Side-chain replacements in a minibinder against 7,8-dihydroneopterin aldolase

A tyrosine carried on a loop is the most distinctive residue on the surface considered here, which belongs to 7,8-dihydroneopterin aldolase, a folate biosynthesis enzyme, from Alphaproteobacteria. The binder is a 65-residue miniprotein. All structures and binding outcomes below are computational predictions, computed by a model rather than measured.

Target sequence: MTSYIPDAARGLRRVFVRDLTVQARLGVYPREEAAPQRVVIGIELLVADDAAPAGVGPDRLERVVDYAAVAERARSVATNGHTRLAETLAERIAVACLEDPRVESARVTVEKPDIMPHVGAVGVSVERRRA

Starting binder sequence: DKIETEKRSINEKGNRVVLLKSKKGTYEVELDKDGEVKHLIVNNGTDEEDYIEKIIAKAREVFSQ

The two are predicted to dock like this:
Amino acid sequence: MTSYIPDAARGLRRVFVRDLTVQARLGVYPREEAAPQRVVIGIELLVADDAAPAGVGPDRLERVVDYAAVAERARSVATNGHTRLAETLAERIAVACLEDPRVESARVTVEKPDIMPHVGAVGVSVERRRA
Amino acid sequence: DKIETEKRSINEKGNRVVLLKSKKGTYEVELDKDGEVKHLIVNNGTDEEDYIEKIIAKAREVFSQ
Repeated sequence: MTSYIPDAARGLRRVFVRDLTVQARLGVYPREEAAPQRVVIGIELLVADDAAPAGVGPDRLERVVDYAAVAERARSVATNGHTRLAETLAERIAVACLEDPRVESARVTVEKPDIMPHVGAVGVSVERRRA
Repeated sequence: DKIETEKRSINEKGNRVVLLKSKKGTYEVELDKDGEVKHLIVNNGTDEEDYIEKIIAKAREVFSQ
């Protein structure tokens, strides 16, 4: 997947969380229903920053999408009970990211690195755009 | 069910990447120079293990020629 392209002149930034690793109850296979597994989450956001075309802008946290908050929310969603489909988990995280009106688009990848021998990781990727 | 190659490329790591499509989904497979699967993304399709093995086999075939 091609990464989002930031463009300060157009007021667009890329915010990301890479390789967020959690132990999550995920999947429909018997071995997945029996225990949590290592799940690796990637999040890419294309976000609006109306101050960016005019210059650096204020050095204040509320001006930007807080990537630490994004990561914590994603961890909370992934560890909240058992999710059957990797697509469902990825979509729930994407929807959560879009709750911030500055987020124009969210791509979420959910990977199961331990599910198949001889495969580094198997995963799904979803994208949701603000309507 | 026929698995078609939609695109192939080399990424920044030097690994081969192929986009495969079938009636059961769309798949992105990343292979290293030794043919080991580094990464497989299921996009809008089945992730059943037996089918994923078929996808992997096709990806290796594409780059063996």

Each step makes one or more replacements in the working design, the best binder found up to that point, and is compared with it. The model cannot place the starting binder on the target with confidence.

Step 1. E53Q removes a negative charge from the binder's helix, where Glu53 has no reliable contacts to describe. The variant ranks lower and is dropped. Its position on the target is also uncertain, so the contacts offer no explanation.

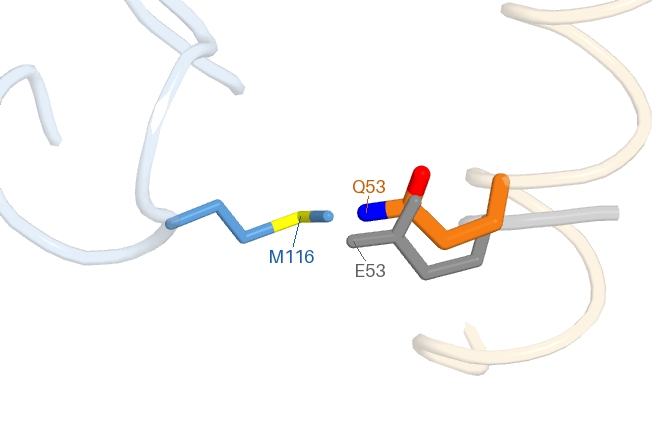
E53Q is shown near target Met116, with the old side chain gray, the new one orange and the target's residues blue. Throughout, dashed lines are the polar contacts of just the one model drawn; some don't hold up in repeat predictions, and the text doesn't count them.

Step 2. V42I lengthens a branched side chain in the binder's fourth strand, again at a position with no dependable target partner. Predicted binding is about the same. The model still finds no convincing placement, and the starting sequence remains the working design.

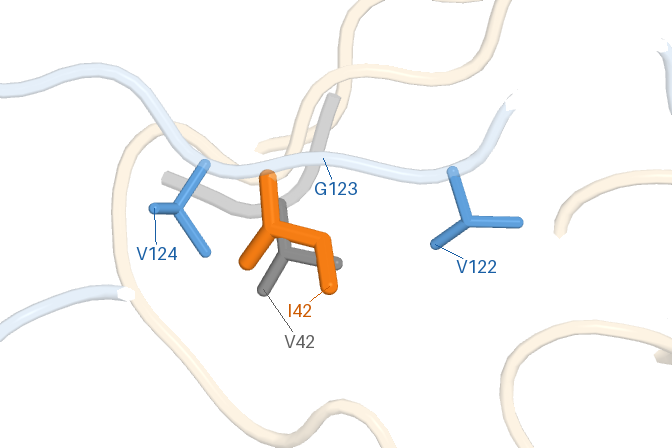
V42I is shown with target Val122, Gly123 and Val124.

Step 3. V37A+V42I repeats that replacement and also shortens Val37, in the loop leading into the same strand. Neither valine has an established contact. The pair is predicted to be advantageous and is carried forward. A defined complex now appears, in which binder Ala37 rests on target Val119 and forms a backbone hydrogen bond with Gly120, while binder Ile42 forms one with Gly123. The binder's strand thus pairs with a strand of the target. Since V42I alone changes little, the alanine seems to make the difference, at least alongside Ile42, perhaps by letting the backbones approach.

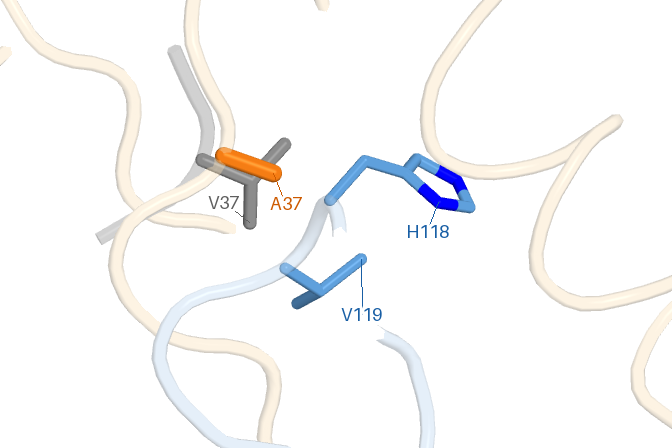
V37A is shown with target His118 and Val119.

Step 4. H39N alters the pairing strand, where binder His39 lies against target Glu111 and hydrogen bonds to it. The replacement is predicted to be tolerated, but brings no gain and is not kept. Asn39 preserves the hydrogen bond without the packing, which suggests that the polar interaction matters more than the ring.

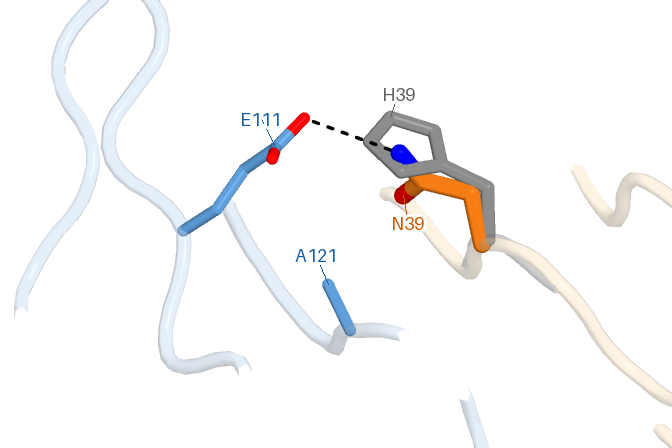
H39N is shown with target Glu111 and Ala121.

Step 5. A37I+E49K changes binder Ala37, which meets target Val119 and Gly120, and reverses the charge of Glu49, a binder helix residue lying against target Met116. By the model, this variant is less likely to bind, and it is set aside. It can no longer be positioned reliably. A branched side chain at 37 may obstruct strand pairing, or the lysine may be repelled by nearby target Arg31, but the two effects cannot be separated.

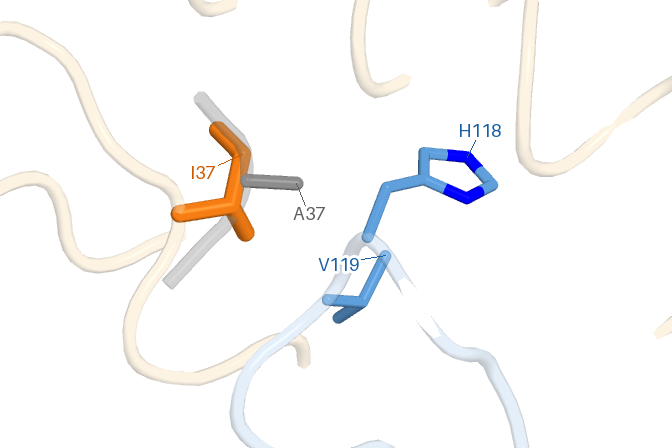
A37I is shown with target His118 and Val119.

Step 6. L40Y falls in the middle of the pairing strand. Binder Leu40 forms backbone hydrogen bonds with target Ala121 and Gly123, and its side chain touches Val122. Predicted binding is much weaker, so leucine stays. With tyrosine the complex loses its defined arrangement, plausibly because a large, rigid ring with a polar tip cannot fit where the two strands meet.

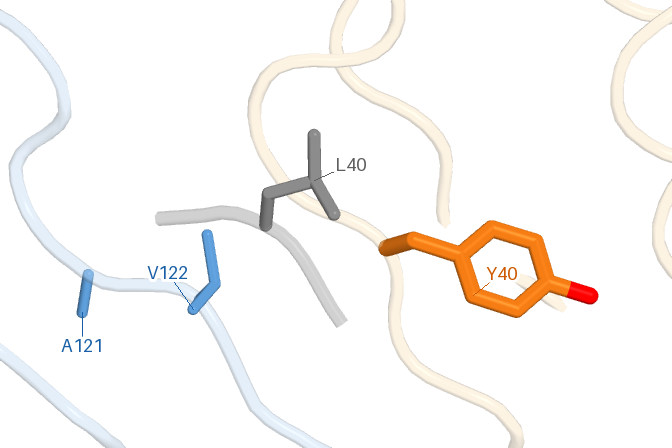
L40Y is shown with target Ala121 and Val122.

Step 7. K38Y replaces binder Lys38, whose contact with the target is a backbone hydrogen bond to Ala121. The design ranks lower and is discarded. The model is again unsure where the binder sits. Tyrosine could in principle make the same backbone bond, so the contacts do not account for the loss.

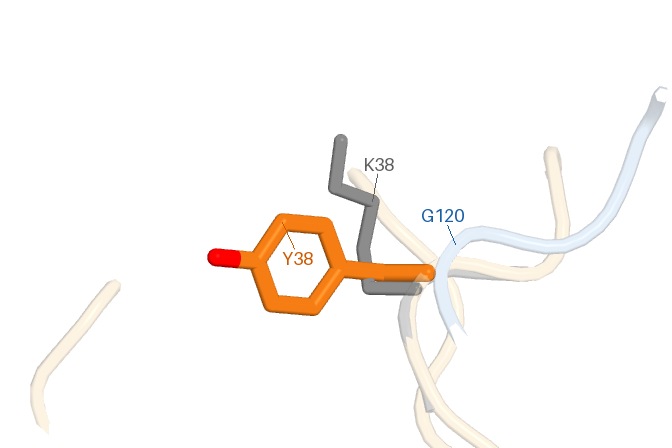
K38Y is shown with target Gly120.

Step 8. D47E adds a methylene group in the loop between the binder's fourth strand and its helix, where Asp47 only grazes target Tyr29. Predicted binding is much stronger, and this becomes the working design. Glu47 lies against target Leu85, Ala86 and Val124 and hydrogen bonds to the backbone of Ala86 and Glu87. Strand pairing also extends: binder Lys38 gains a backbone bond to target Gly120, and binder Ile42 gains one to Ser125 while packing against Val124.

Target Ala86 and Glu87 begin a helix, where exposed backbone NH groups and a partial positive charge typically attract a carboxylate. Glutamate appears long enough to reach this spot where aspartate does not, and the benefit seems to outweigh the nearby negative charge of Glu87.

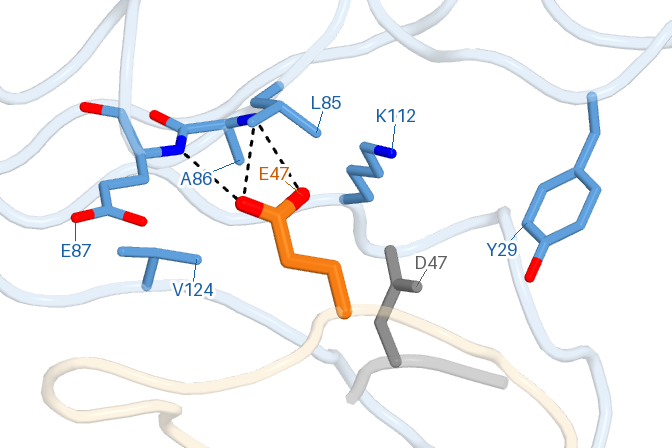
D47E is shown with target Tyr29, Leu85, Ala86, Glu87 and Val124.

Step 9. E47I exchanges the binder's glutamate, with its bonds to the target's Ala86 and Glu87 backbone, for a branched hydrocarbon. The replacement is predicted to be severely damaging and is rejected. Ile47 touches target Val122 instead. Its side chain cannot accept hydrogen bonds, and the new nonpolar contact appears to be poor compensation.

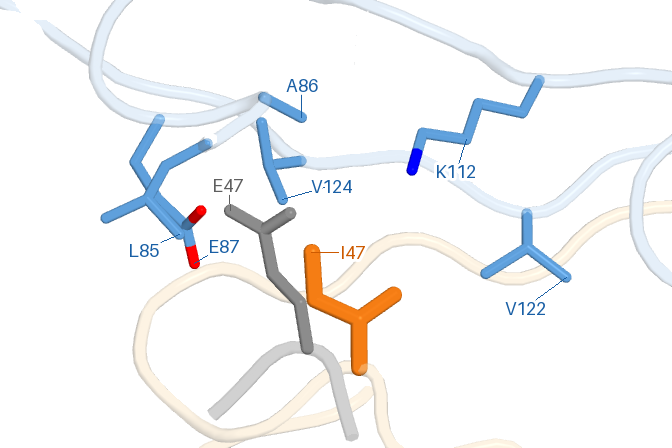
E47I is shown with target Leu85, Ala86, Glu87, Val122 and Val124.

Step 10. N44D+E47Y changes binder Asn44, a strand residue that just brushes target Glu87, together with Glu47 at the start of the target helix. The variant ranks far lower and is not retained. Asp44 has no consistent partner, while Tyr47 lies against target Tyr29 and Val122 and makes a backbone hydrogen bond to Tyr29. Binder Glu28 picks up a bond to the backbone of target Met1, and binder Ile42 shifts from Val124 to Val122, but the strand bonds gained in step 8 disappear. Losing the carboxylate at 47 is a likely cause, although Asp44 may contribute.

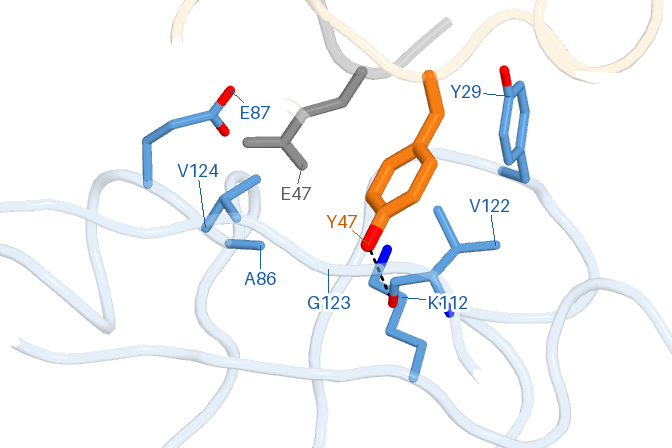
E47Y is shown with target Tyr29, Ala86, Glu87 and Val122.

Step 11. E49L acts on the binder's helix. Glu49 now forms a salt bridge with target Arg31, packs against Tyr29 and Met116, and hydrogen bonds to Tyr29 through its backbone. The variant is more likely to bind, by the model, and is adopted. Leu49 gives up the salt bridge, keeps the other contacts and also reaches target Ile115. Elsewhere, binder Leu40 and Glu53 lose their packing on target Val122 and His118, respectively. Covering the nonpolar patch of Tyr29, Ile115 and Met116 is apparently worth more than an ion pair that must compete with water.

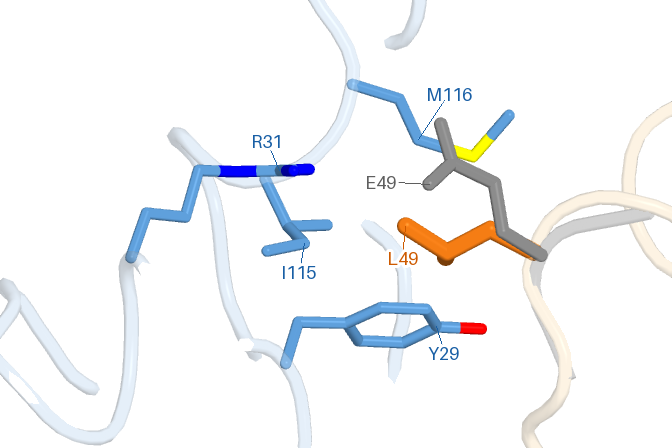
E49L is shown with target Tyr29, Arg31, Ile115 and Met116.

Step 12. E47Q keeps the length of binder Glu47, which bonds to the backbone of target Ala86 and Glu87, but removes its charge. Predicted binding is far weaker, and glutamate is retained. Gln47 hydrogen bonds to Glu87, yet the original backbone bonds and packing are gone. Binder Leu49 also loses its bond to target Tyr29 and its contact with Ile115, although binder Glu53 returns to His118. The two side chains have nearly the same shape, so the comparison points to the charged carboxylate as the feature that matters.

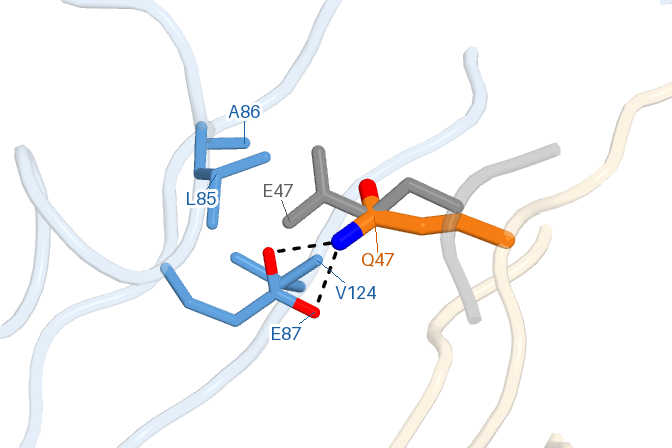
E47Q is shown with target Leu85, Ala86, Glu87 and Val124.

Step 13. K38R substitutes one long, basic side chain for another where the binder's backbone pairs with target Gly120 and Ala121. The ranking is essentially unchanged, and lysine stays. Arg38 makes the same backbone bonds, consistent with a position that contributes mainly through its main chain.

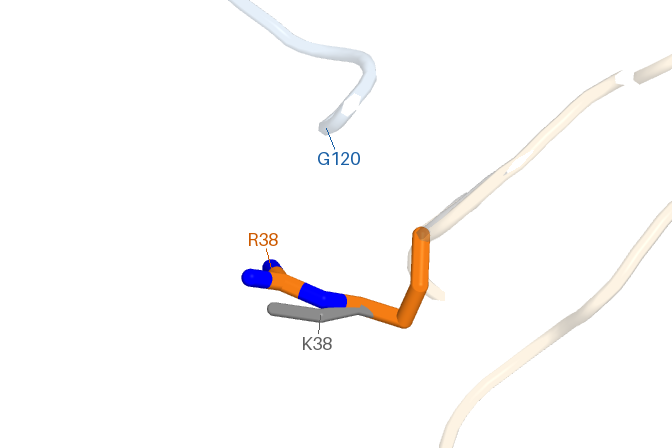
K38R is shown with target Gly120.

Step 14. E28W+E47H replaces binder Glu28, in the third strand and in marginal contact with target Met1, and Glu47, which is bonded to the target helix. By the model, the result is much less likely to bind, and it is abandoned. No trustworthy placement remains. Earlier steps suggest that losing Glu47 could be enough, leaving the tryptophan's effect unknown.

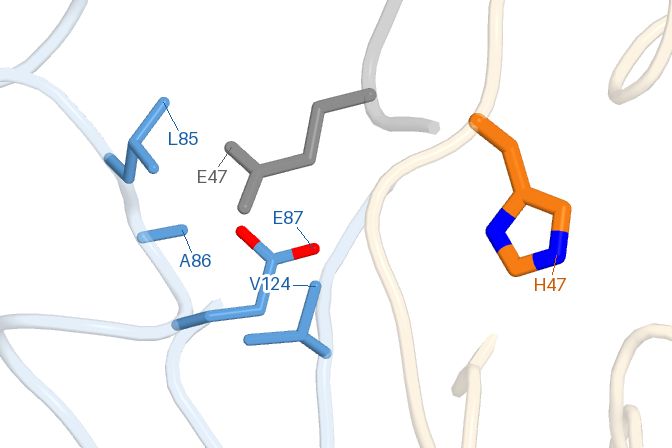
E47H is shown with target Leu85, Ala86, Glu87 and Val124.

Step 15. E47K reverses the charge of the binder residue that bonds to the target helix and sits close to the acidic side chain of Glu87. The change is predicted to be highly damaging and is not kept. Lys47 does form a salt bridge with Glu87, and binder Ile41 gains contact with target Val124. However, the bonds to the helix backbone vanish, as do the binder's contacts from Lys38 to Gly120, Ile42 to Val124 and the Leu49 backbone to Tyr29. A lysine side chain cannot accept hydrogen bonds from backbone NH groups, and pairing with the neighboring charge seems a poor substitute.

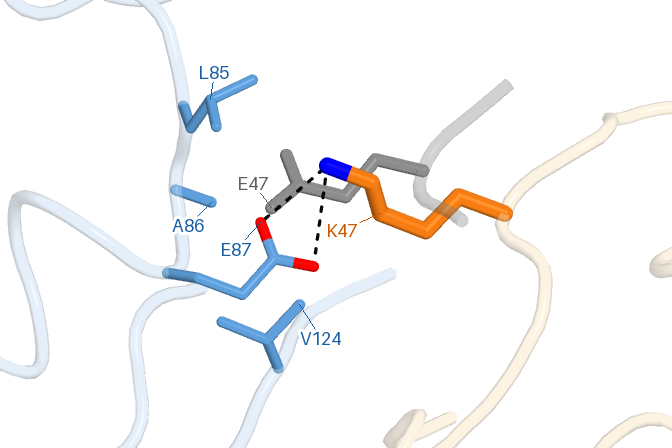
E47K is shown with target Leu85, Ala86, Glu87 and Val124.

Step 16. H39R+N43H changes two residues in the binder's pairing strand. His39 packs and hydrogen bonds with target Glu111, while Asn43 makes only glancing contact with Met1 and Ser125. The variant ranks higher and becomes the working design. Arg39 forms a salt bridge with Glu111, His43 settles against Met1, and binder Ile41 now also touches Glu111. Both the charge pairing and the added packing are plausible contributors, and neither replacement is tested alone.

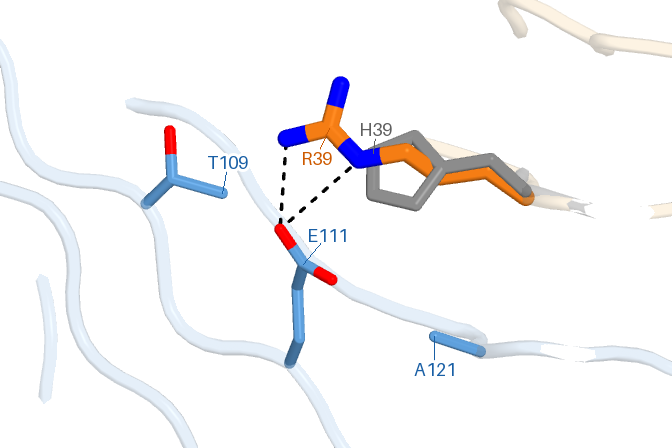
H39R is shown with target Thr109, Glu111 and Ala121.

Step 17. A37L enlarges binder Ala37, which rests on target Val119 and bonds to the Gly120 backbone. Predicted binding is weaker, so alanine is kept. Leu37 preserves both contacts, but neighboring Lys38 loses its backbone bond to Gly120. Together with the valine and isoleucine variants, this suggests that bulk here disturbs the end of the strand pair.

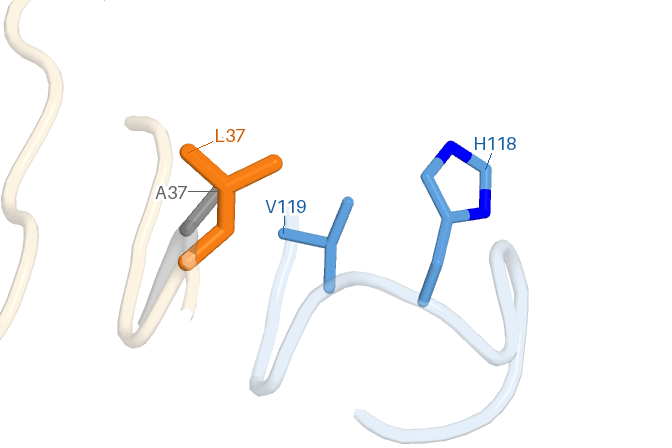
A37L is shown with target His118 and Val119.

Step 18. E47L places a nonpolar side chain where binder Glu47 packs against target Leu85, Ala86 and Val124 and bonds to the helix backbone. The design ranks lower and is rejected. Leu47 lies against target Lys112 and Val122 instead. This packing may soften the loss, but it does not appear to replace the carboxylate's hydrogen bonds.

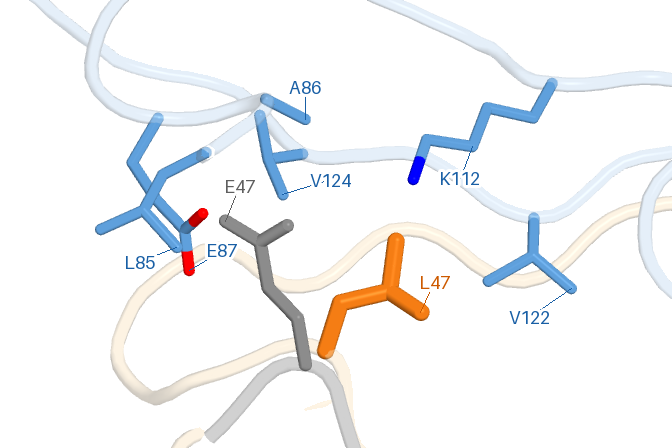
E47L is shown with target Leu85, Ala86, Glu87, Lys112 and Val122.

The best design overall is that of step 16, which carries V37A+H39R+V42I+N43H+D47E+E49L. It ranks far above the starting binder, and the model is confident of its interface.

Final binder sequence: DKIETEKRSINEKGNRVVLLKSKKGTYEVELDKDGEAKRLIIHNGTEELDYIEKIIAKAREVFSQ

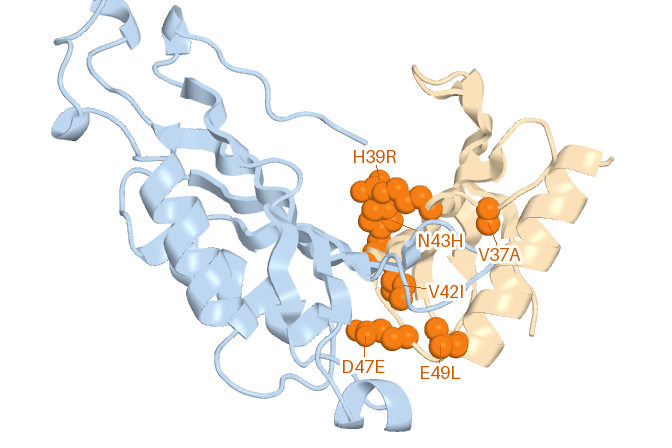
The final complex is shown with the target pale blue, the binder pale orange and the side chains that differ from the start as orange spheres.

The predictions favor a binder that pairs its residues 37 to 42 with the target's backbone from Gly120 to Ser125. Along this stretch they prefer a small alanine at 37, lysine or arginine at 38, and leucine at 40, with Ile42 against target Val124. Arg39 opposite target Glu111 and His43 against Met1 are favored as a pair. The clearest preference is for glutamate at binder position 47, with the length and charge to engage the backbone of target Ala86 and Glu87. On the binder's helix, leucine at 49 suits target Tyr29, Ile115 and Met116, while Ile52 and Glu53 also cover Met116, Glu53 hydrogen bonds to His118, and Ile56 meets Val119.

The same predictions argue against bulk at 37, tyrosine at 38 or 40, and shortening, neutralizing or reversing the charge of Glu47. They also caution against choosing a residue simply to complement a nearby charge, since designs with salt bridges to target Arg31 and Glu87 rank below alternatives that lack them.